# Tuning a minibinder against a MarR family regulator

The target is a MarR family winged helix-turn-helix transcriptional regulator from Bacillota.

Target sequence: MDAPDKKEFIFGSIFLLANRLQVLGDRWDSDITMKQWFLIVMIAQFKESPPTLSEVAEFMGSSRQNVKQLALKLQKRNFLCIEKDAKDSRALRLLLTEECQEFFLKRQEREQAFLAELYKGISETRLNEVYQGIYQLGENVFEMDEKSKGGKRI

Starting binder sequence: MKTYKELYEEFRDEAYDAIKRNGAKDADKKYEIVLEVYERYKKEGITESAFFSVLLGASILYR

Modelled complex:
Amino acid sequence: MDAPDKKEFIFGSIFLLANRLQVLGDRWDSDITMKQWFLIVMIAQFKESPPTLSEVAEFMGSSRQNVKQLALKLQKRNFLCIEKDAKDSRALRLLLTEECQEFFLKRQEREQAFLAELYKGISETRLNEVYQGIYQLGENVFEMDEKSKGGKRI
Amino acid sequence: MKTYKELYEEFRDEAYDAIKRNGAKDADKKYEIVLEVYERYKKEGITESAFFSVLLGASILYR
């Protein structure tokens, strides 16, 4: 017996949940949008030097124009600074401020309450399985992406 | 006295160095390594959001 599996449901649900969570989070947080939050998270990953706008755009899978618009709003809020690169004046670097980090520290209890509600009804065992599944999907997408670039050569 | 930004950066950098040194490719191993570092920094005020951020970065940057 060959019953339909859950792959297509999970695939479609990723898109639906991303959109619904953005709408929900934007209403929940009057200070920053979910897209602005995600930009901050992506910038925070860079270790050696503040990333360029292009590096962040590629890292998060968004266009340079979209990243710039989000960064300008965050700069207006004093959550980040947009600076010209010292060696290449065409490159813009994104630097998170102390005020940005203090904002997230101060709201951690509110964030934890939101997450507790979001994950209500999911056991620890199921949470670990979801973590493993999401991780593997991320690896597969990266590998497929790399293959599509290599397959176009020549 | 350290700012929270400086504390976050220390946590992130130590966790990334531990991942790189270990060569961890496995999702559970990366989680364990970042958790080990987090437990030390939690006492200094590192949050669960910082743990998430660093684990996410490790999964993208150190495949």
């Amino acid at each position: 017996m060959d019953a339909p599996d859950k792959k297509e449901f999970i695939f479609g649900s990723i898109f639906l949940l991303a959109n619904r969570l953005q709408v929900l989070g934007d209403r929940w947080d009057s200070d920053i949008t979910m897209k602005q939050w995600f930009l901050i998270v992506m910038i925070a990953q860079f270790k050696e030097s503040p990333p360029t706008l292009s590096e962040v755009a590629e890292f998060m899978g968004s266009s340079r124009q979209n990243v710039k618009q989000l960064a300008l709003k965050l700069q207006k809020r004093n959550f980040l600074c947009i600076e010209k690169d010292a060696k290449d004046s065409r490159a813009l670097r994104l630097l998170l401020t102390e005020e940005c980090q203090e904002f997230f520290l101060k709201r951690q209890e509110r964030e934890q309450a939101f997450l507790a509600e979001l994950y209500k009804g999911i056991s620890e065992t199921r949470l670990n399985e979801v973590y493993q599944g999401i991780y593997q999907l991320g690896e597969n997408v990266f590998e497929m992406d790399e293959k599509s670039k290599g397959g176009k050569r020549i | 006295m350290k700012t929270y930004k400086e504390l976050y950066e220390e946590f992130r950098d130590e966790a990334y160095d531990a991942i790189k040194r270990n060569g961890a490719k496995d999702a559970d191993k990366k989680y364990e390594i970042v958790l080990e570092v987090y437990e030390r920094y939690k006492k200094e005020g590192i949050t669960e959001s910082a743990f998430f951020s660093v684990l996410l970065g490790a999964s993208i940057l150190y495949r």

All structures and binding effects described here come from computation, and only experiments could confirm them.

## The edges of the interface

The first variant combines the binder mutations K5R and K30Y and is predicted to be severely damaging. In the starting design, K5 lies against target E98 and Q101, while K30 packs against target Y135 and hydrogen bonds to it. The variant cannot be placed reliably on the target, so its new contacts are unknown. The starting sequence remains the working design.

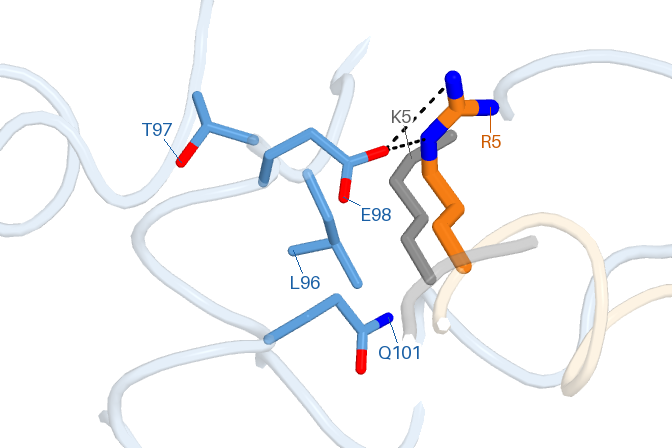
K5R, with the old side chain in gray, the new one in orange, and target residues including E98 and Q101 in blue. In every panel, a dashed line is a polar contact in that particular model; the text follows the consensus of the predictions, so the two can differ.

Y4M, in the binder's first helix, is predicted to stabilize the complex. Methionine covers target Q101 and L105 as tyrosine does, and the backbone at binder positions 4 and 5 now hydrogen bonds to target E98. Binder T47 and E48 also gain contacts, although S49 loses its bond to target E111. The benefit may come from a small adjustment in how the binder sits. Y4M enters the working design.

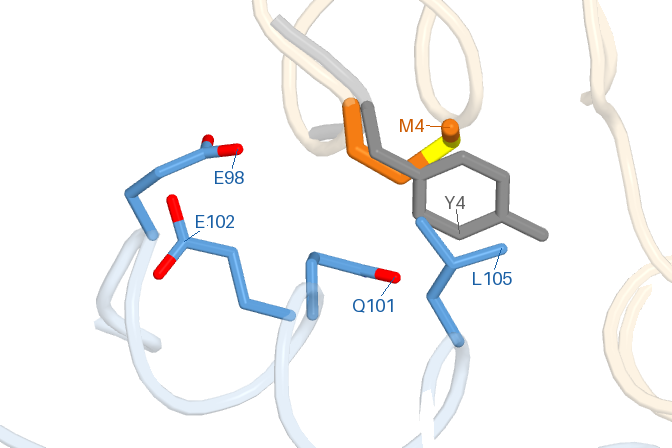
Y4M beside target E98, Q101, E102 and L105.

Together, S49N and S59W in the third helix are predicted to be advantageous. N49 only grazes the target, much like the serine before it. Where S59 rests on target Y135 alone, W59 spreads over Y135, G138 and F142 and hydrogen bonds to E139. Glycine leaves room on a helix surface, which the broad indole ring plausibly fills. Binder R63 also gains a salt bridge to target E146. Both mutations are kept, with their separate shares unknown.

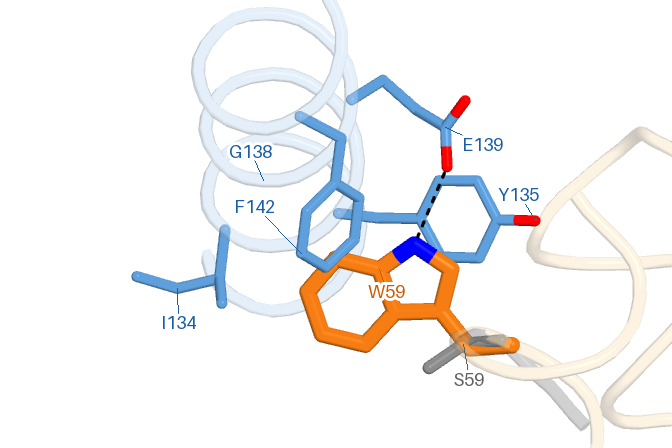
S59W among target Y135, G138, E139 and F142.

Pairing F52E with W59F is predicted to destabilize the complex greatly. Binder F52 packs against target W37 and V41, whereas glutamate leaves that nonpolar patch and hydrogen bonds to target Q112. Phenylalanine at binder position 59 keeps only target Y135 and lacks the ring NH that tryptophan can offer E139. Either loss could account for the result, and neither mutation is kept.

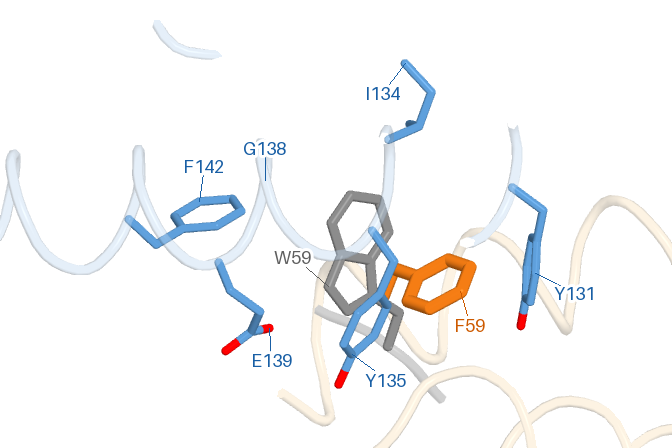
W59F with target Y135, G138, E139 and F142.

## The binder's first two helices

The reversal M4Y is predicted to be tolerated, with essentially no change. Tyrosine keeps the backbone bond to target E98 and the packing against L105, and adds Q101. Elsewhere, binder N49 gains hydrogen bonds while T47 leaves target L105. The contacts do not explain why methionine's earlier advantage disappears. M4 stays in the working design.

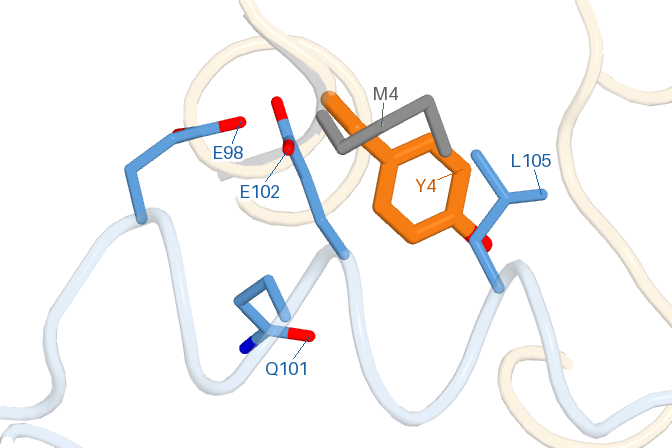
M4Y next to target E98, Q101 and L105.

A variant carrying K5R and Y8S is predicted to be damaging. R5 forms a salt bridge with target E98. S8 hydrogen bonds to target Q101, but gives up the tyrosine's packing against A44 and Q101 and its bond to the A44 backbone. Losing the ring may cost more than an exposed charge pair returns. The working design is unchanged.

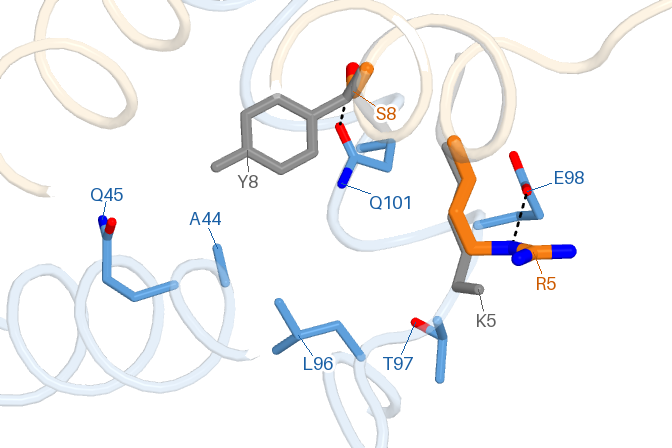
K5R and Y8S near target A44, Q45, E98 and Q101.

With A27L and L61I, the prediction is a strongly destabilized complex. Binder I61 adds target M42 and F46 to the leucine's partners, Q45 and F59. In the second helix, L27 still touches target Y131 and Y135, but its backbone bond moves from the first to the second, and binder K25 and K30 lose hold of Y135. A larger residue at position 27 may disturb this close fit. Both mutations are dropped.

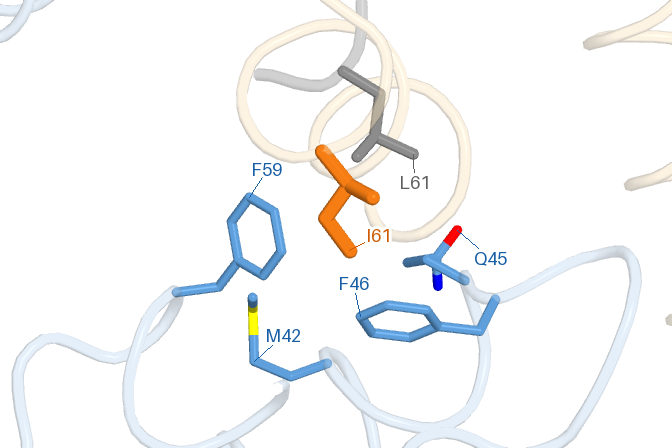
L61I among target M42, Q45, F46 and F59.

On its own, R12I is predicted to be highly damaging. The binder's arginine hydrogen bonds to the backbone of target A44 and F46, while isoleucine merely rests against Q45. Binder E48 and R63 also lose polar contacts farther away. A hydrocarbon side chain cannot donate hydrogen bonds, which suggests that R12 is a polar anchor helping to seat the whole binder. Arginine stays.

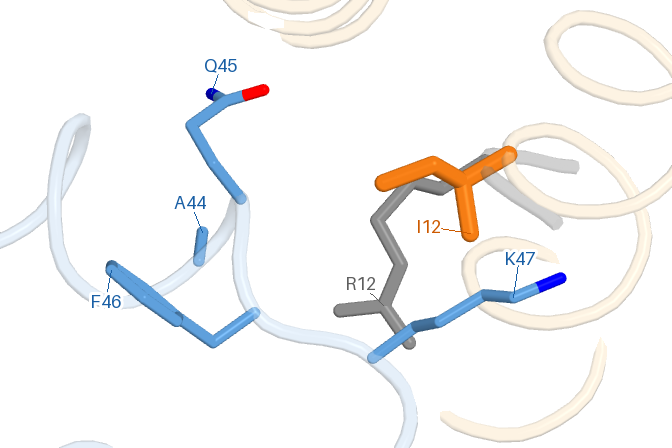
R12I beside target A44, Q45, F46 and K47.

## Along the third helix and back to the first

E48Q with L55Y is predicted to destabilize the complex sharply. Q48 keeps the glutamate's contacts with target Q112 but loses a backbone bond to Q108. Y55 adds a hydrogen bond to the leucine's packing against target Y131, yet binder Y31 leaves that ring, and K25 and K30 lose contacts with target Y135. The extra bulk may crowd its neighbors. Neither mutation is carried forward.

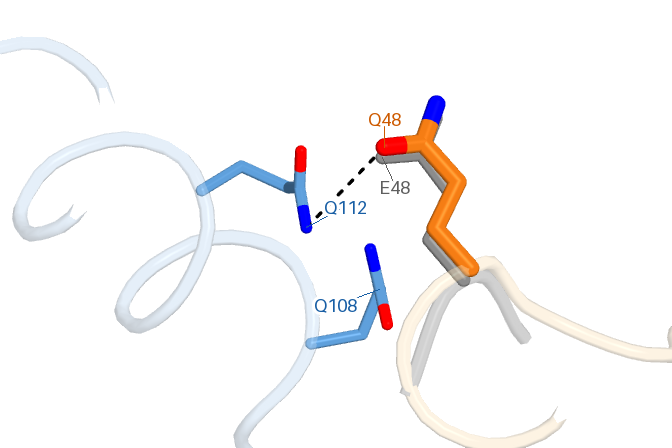
E48Q with target Q108 and Q112.

Combining M4Y with Y16H is predicted to be advantageous. Y4 again adds packing against target Q101, while H16 hardly reaches target Q45, to which Y16 hydrogen bonds. Binder K5, R12 and N49 gain contacts with target T97, Q45 and F104, respectively. Since M4Y alone is neutral on the same working design, Y16H probably contributes, by itself or through the pairing, although its own contacts do not show how. Both join the working design.

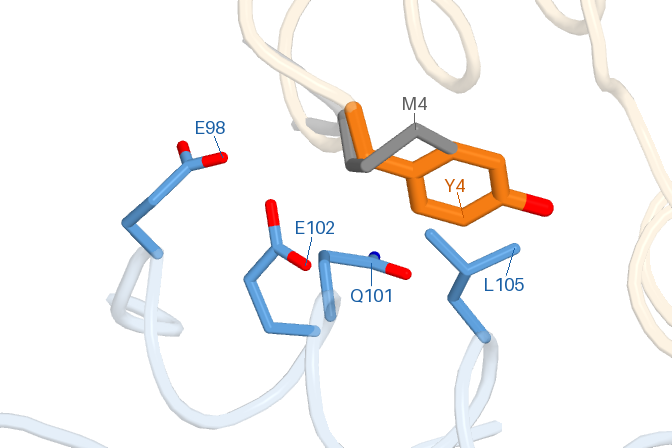
M4Y facing target E98, Q101, E102 and L105.

## Around target V41 and Q45

K30Q plus L56K is predicted to be severely damaging. Before the change, binder K30 holds target Y135, and L56 sits loosely beside target F38, V41 and M42. No dependable bound arrangement emerges afterward. Placing a charge by that hydrophobic patch is a plausible cost, but it cannot be separated from the change at position 30. The variant is set aside.

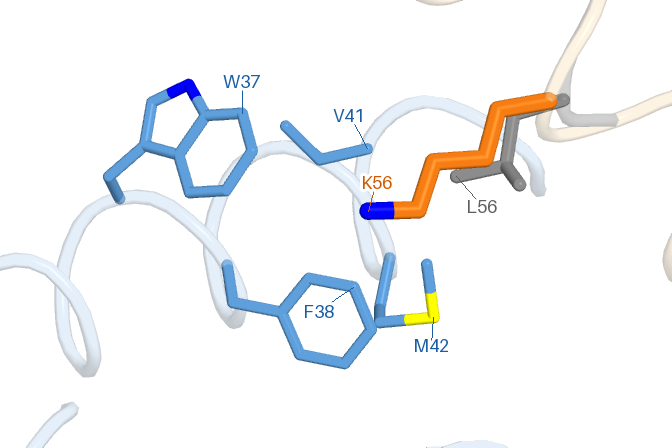
L56K, overlaid on the working design's pose, near target W37, F38, V41 and M42.

A large destabilization is predicted for K30G with S53D. Glycine gives up the lysine's contacts with target Y135. Binder S53 hydrogen bonds to target Q45 through both backbone and side chain, whereas D53 loses both bonds and lies against nonpolar V41, probably a poor setting for a carboxylate. Neither mutation is kept.

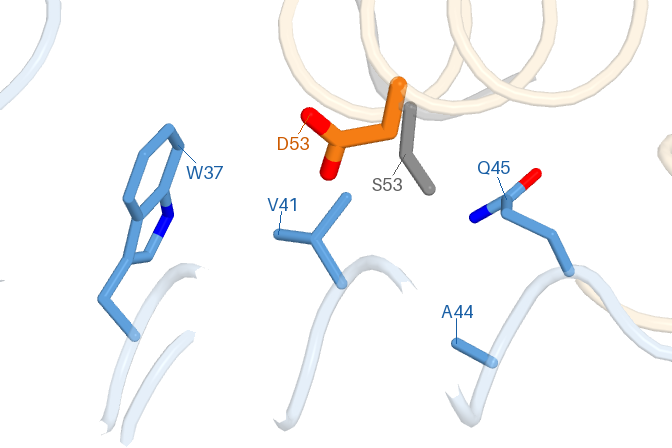
S53D among target W37, V41, A44 and Q45.

The variant with S53F and L61S is predicted to be very damaging. F53 packs against target V41 and F104 and retains the backbone bond to Q45, but has no hydroxyl for the second bond. S61 only brushes target F59, where leucine covers both Q45 and F59. The new aromatic packing apparently does not offset these losses, and the working design stands.

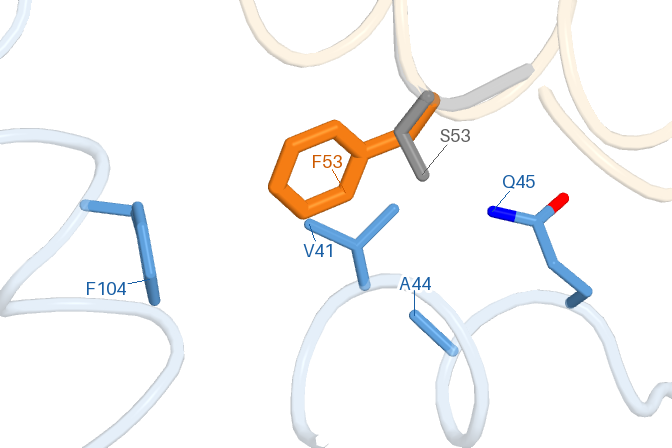
S53F with target V41, A44, Q45 and F104.

L56F and L61I together are predicted to be tolerated, without a clear gain. F56 turns the leucine's light touch into packing against target F38 and V41, and I61 preserves contact with target Q45 and F59. Both sites seem to accept another hydrophobic shape, which also points toward A27L as the likelier problem in the earlier pairing with L61I. The working design keeps both leucines.

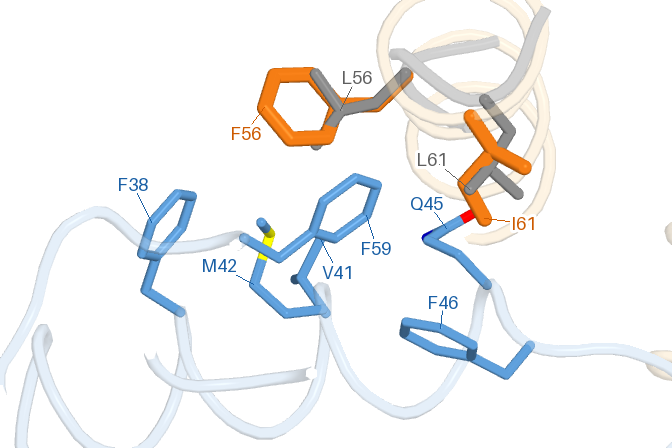
L56F and L61I along target F38, V41, Q45 and F59.

## Polar contacts around the rim

K5R with A27R is predicted to destabilize the complex severely. Binder K5 lies along target T97, E98 and Q101, and A27 nestles against target Y131 and Y135. The variant has no trustworthy placement from which to read new contacts. Arginine may be too large for position 27, as leucine may be, but K5R could also contribute. Both are discarded.

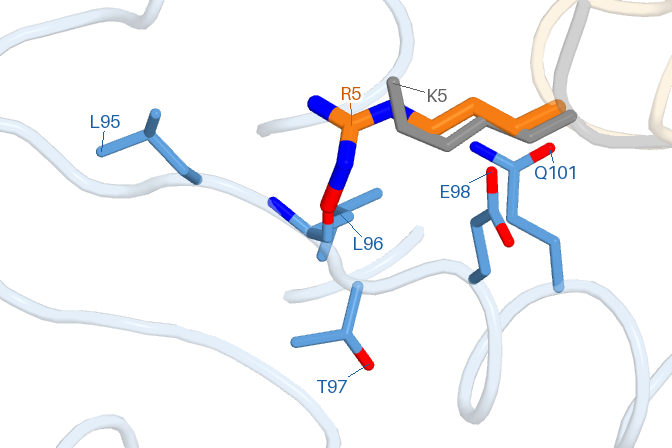
K5R near target L96, T97, E98 and Q101.

The combination of N49Q and S53R is predicted to be damaging. Q49 keeps the asparagine's hydrogen bonds to target F104 and E111 but loses those to Q108. R53 packs against target V41 and F104 and forfeits the serine's side-chain bond to Q45. Every replacement tried at position 53 loses that bond, suggesting that a small hydroxyl suits the site. N49 and S53 remain.

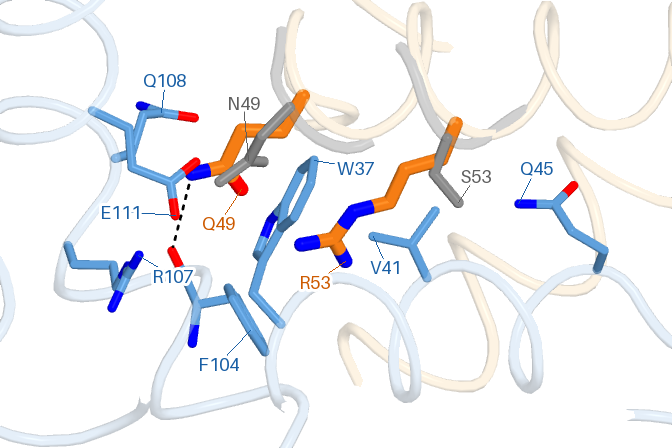
N49Q and S53R with target V41, Q45, F104, Q108 and E111.

For K5G with K30R, the prediction is a less stable complex. G5 preserves the backbone bond to target E98 but has no side chain to replace the lysine's packing, and glycine may also loosen the helix. R30 keeps the positive charge yet scarcely meets target Y135, and binder K25 loses its bond there too. Neither mutation is adopted.

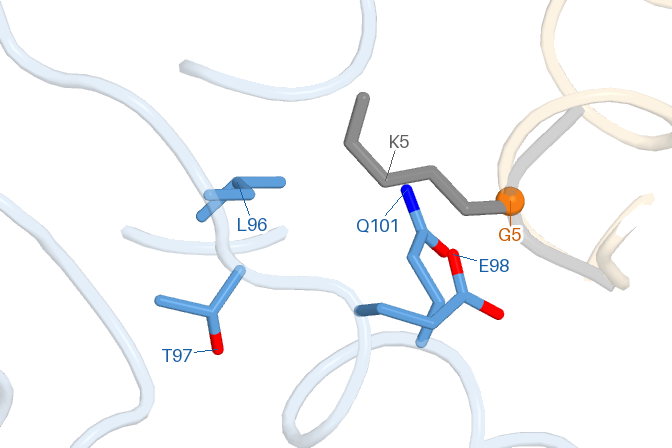
K5G beside target T97, E98 and Q101.

## What this target wants from a binder

The best design overall carries Y16H, S49N and S59W, with position 4 back at tyrosine. It is predicted to form a far more stable complex than the starting design, with a confidently modelled interface.

Final binder sequence: MKTYKELYEEFRDEAHDAIKRNGAKDADKKYEIVLEVYERYKKEGITENAFFSVLLGAWILYR

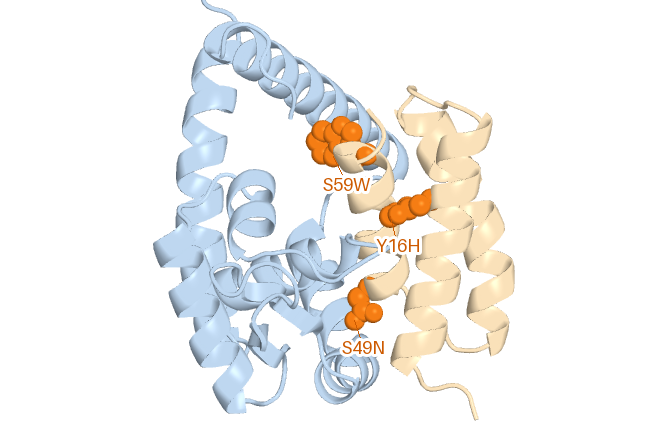
The whole final complex, with the target in pale blue, the binder in pale orange and side chains that differ from the start as orange spheres.

The predictions favor a hydrophobic face on the binder's third helix. This means tryptophan at position 59 across target Y135, G138 and F142, phenylalanine at 52 against target W37 and V41, and nonpolar residues at binder positions 55, 56, 60 and 61. Positions 56 and 61 allow some variation in shape.

Around that face, they favor well-placed hydrogen bonds. The clearest case is binder R12, which reaches the backbone of target A44 and F46. Paired mutations also support serine at 53 for target Q45, asparagine at 49 for target F104, Q108 and E111, and lysine at 30 for target Y135. On the binder's first helix, position 4 accepts tyrosine or methionine, K5 and Y8 supply packing, and histidine is favored at 16 alongside Y4.

The predictions argue against removing R12, putting charge at binder positions 52 or 56, enlarging 53, or adding bulk at 27 or 55 near the target's two tyrosines. Every variant that replaces K5 or K30 also fares worse. Apart from R12, these cautions rest on paired mutations, so the responsibility of any single position remains an inference.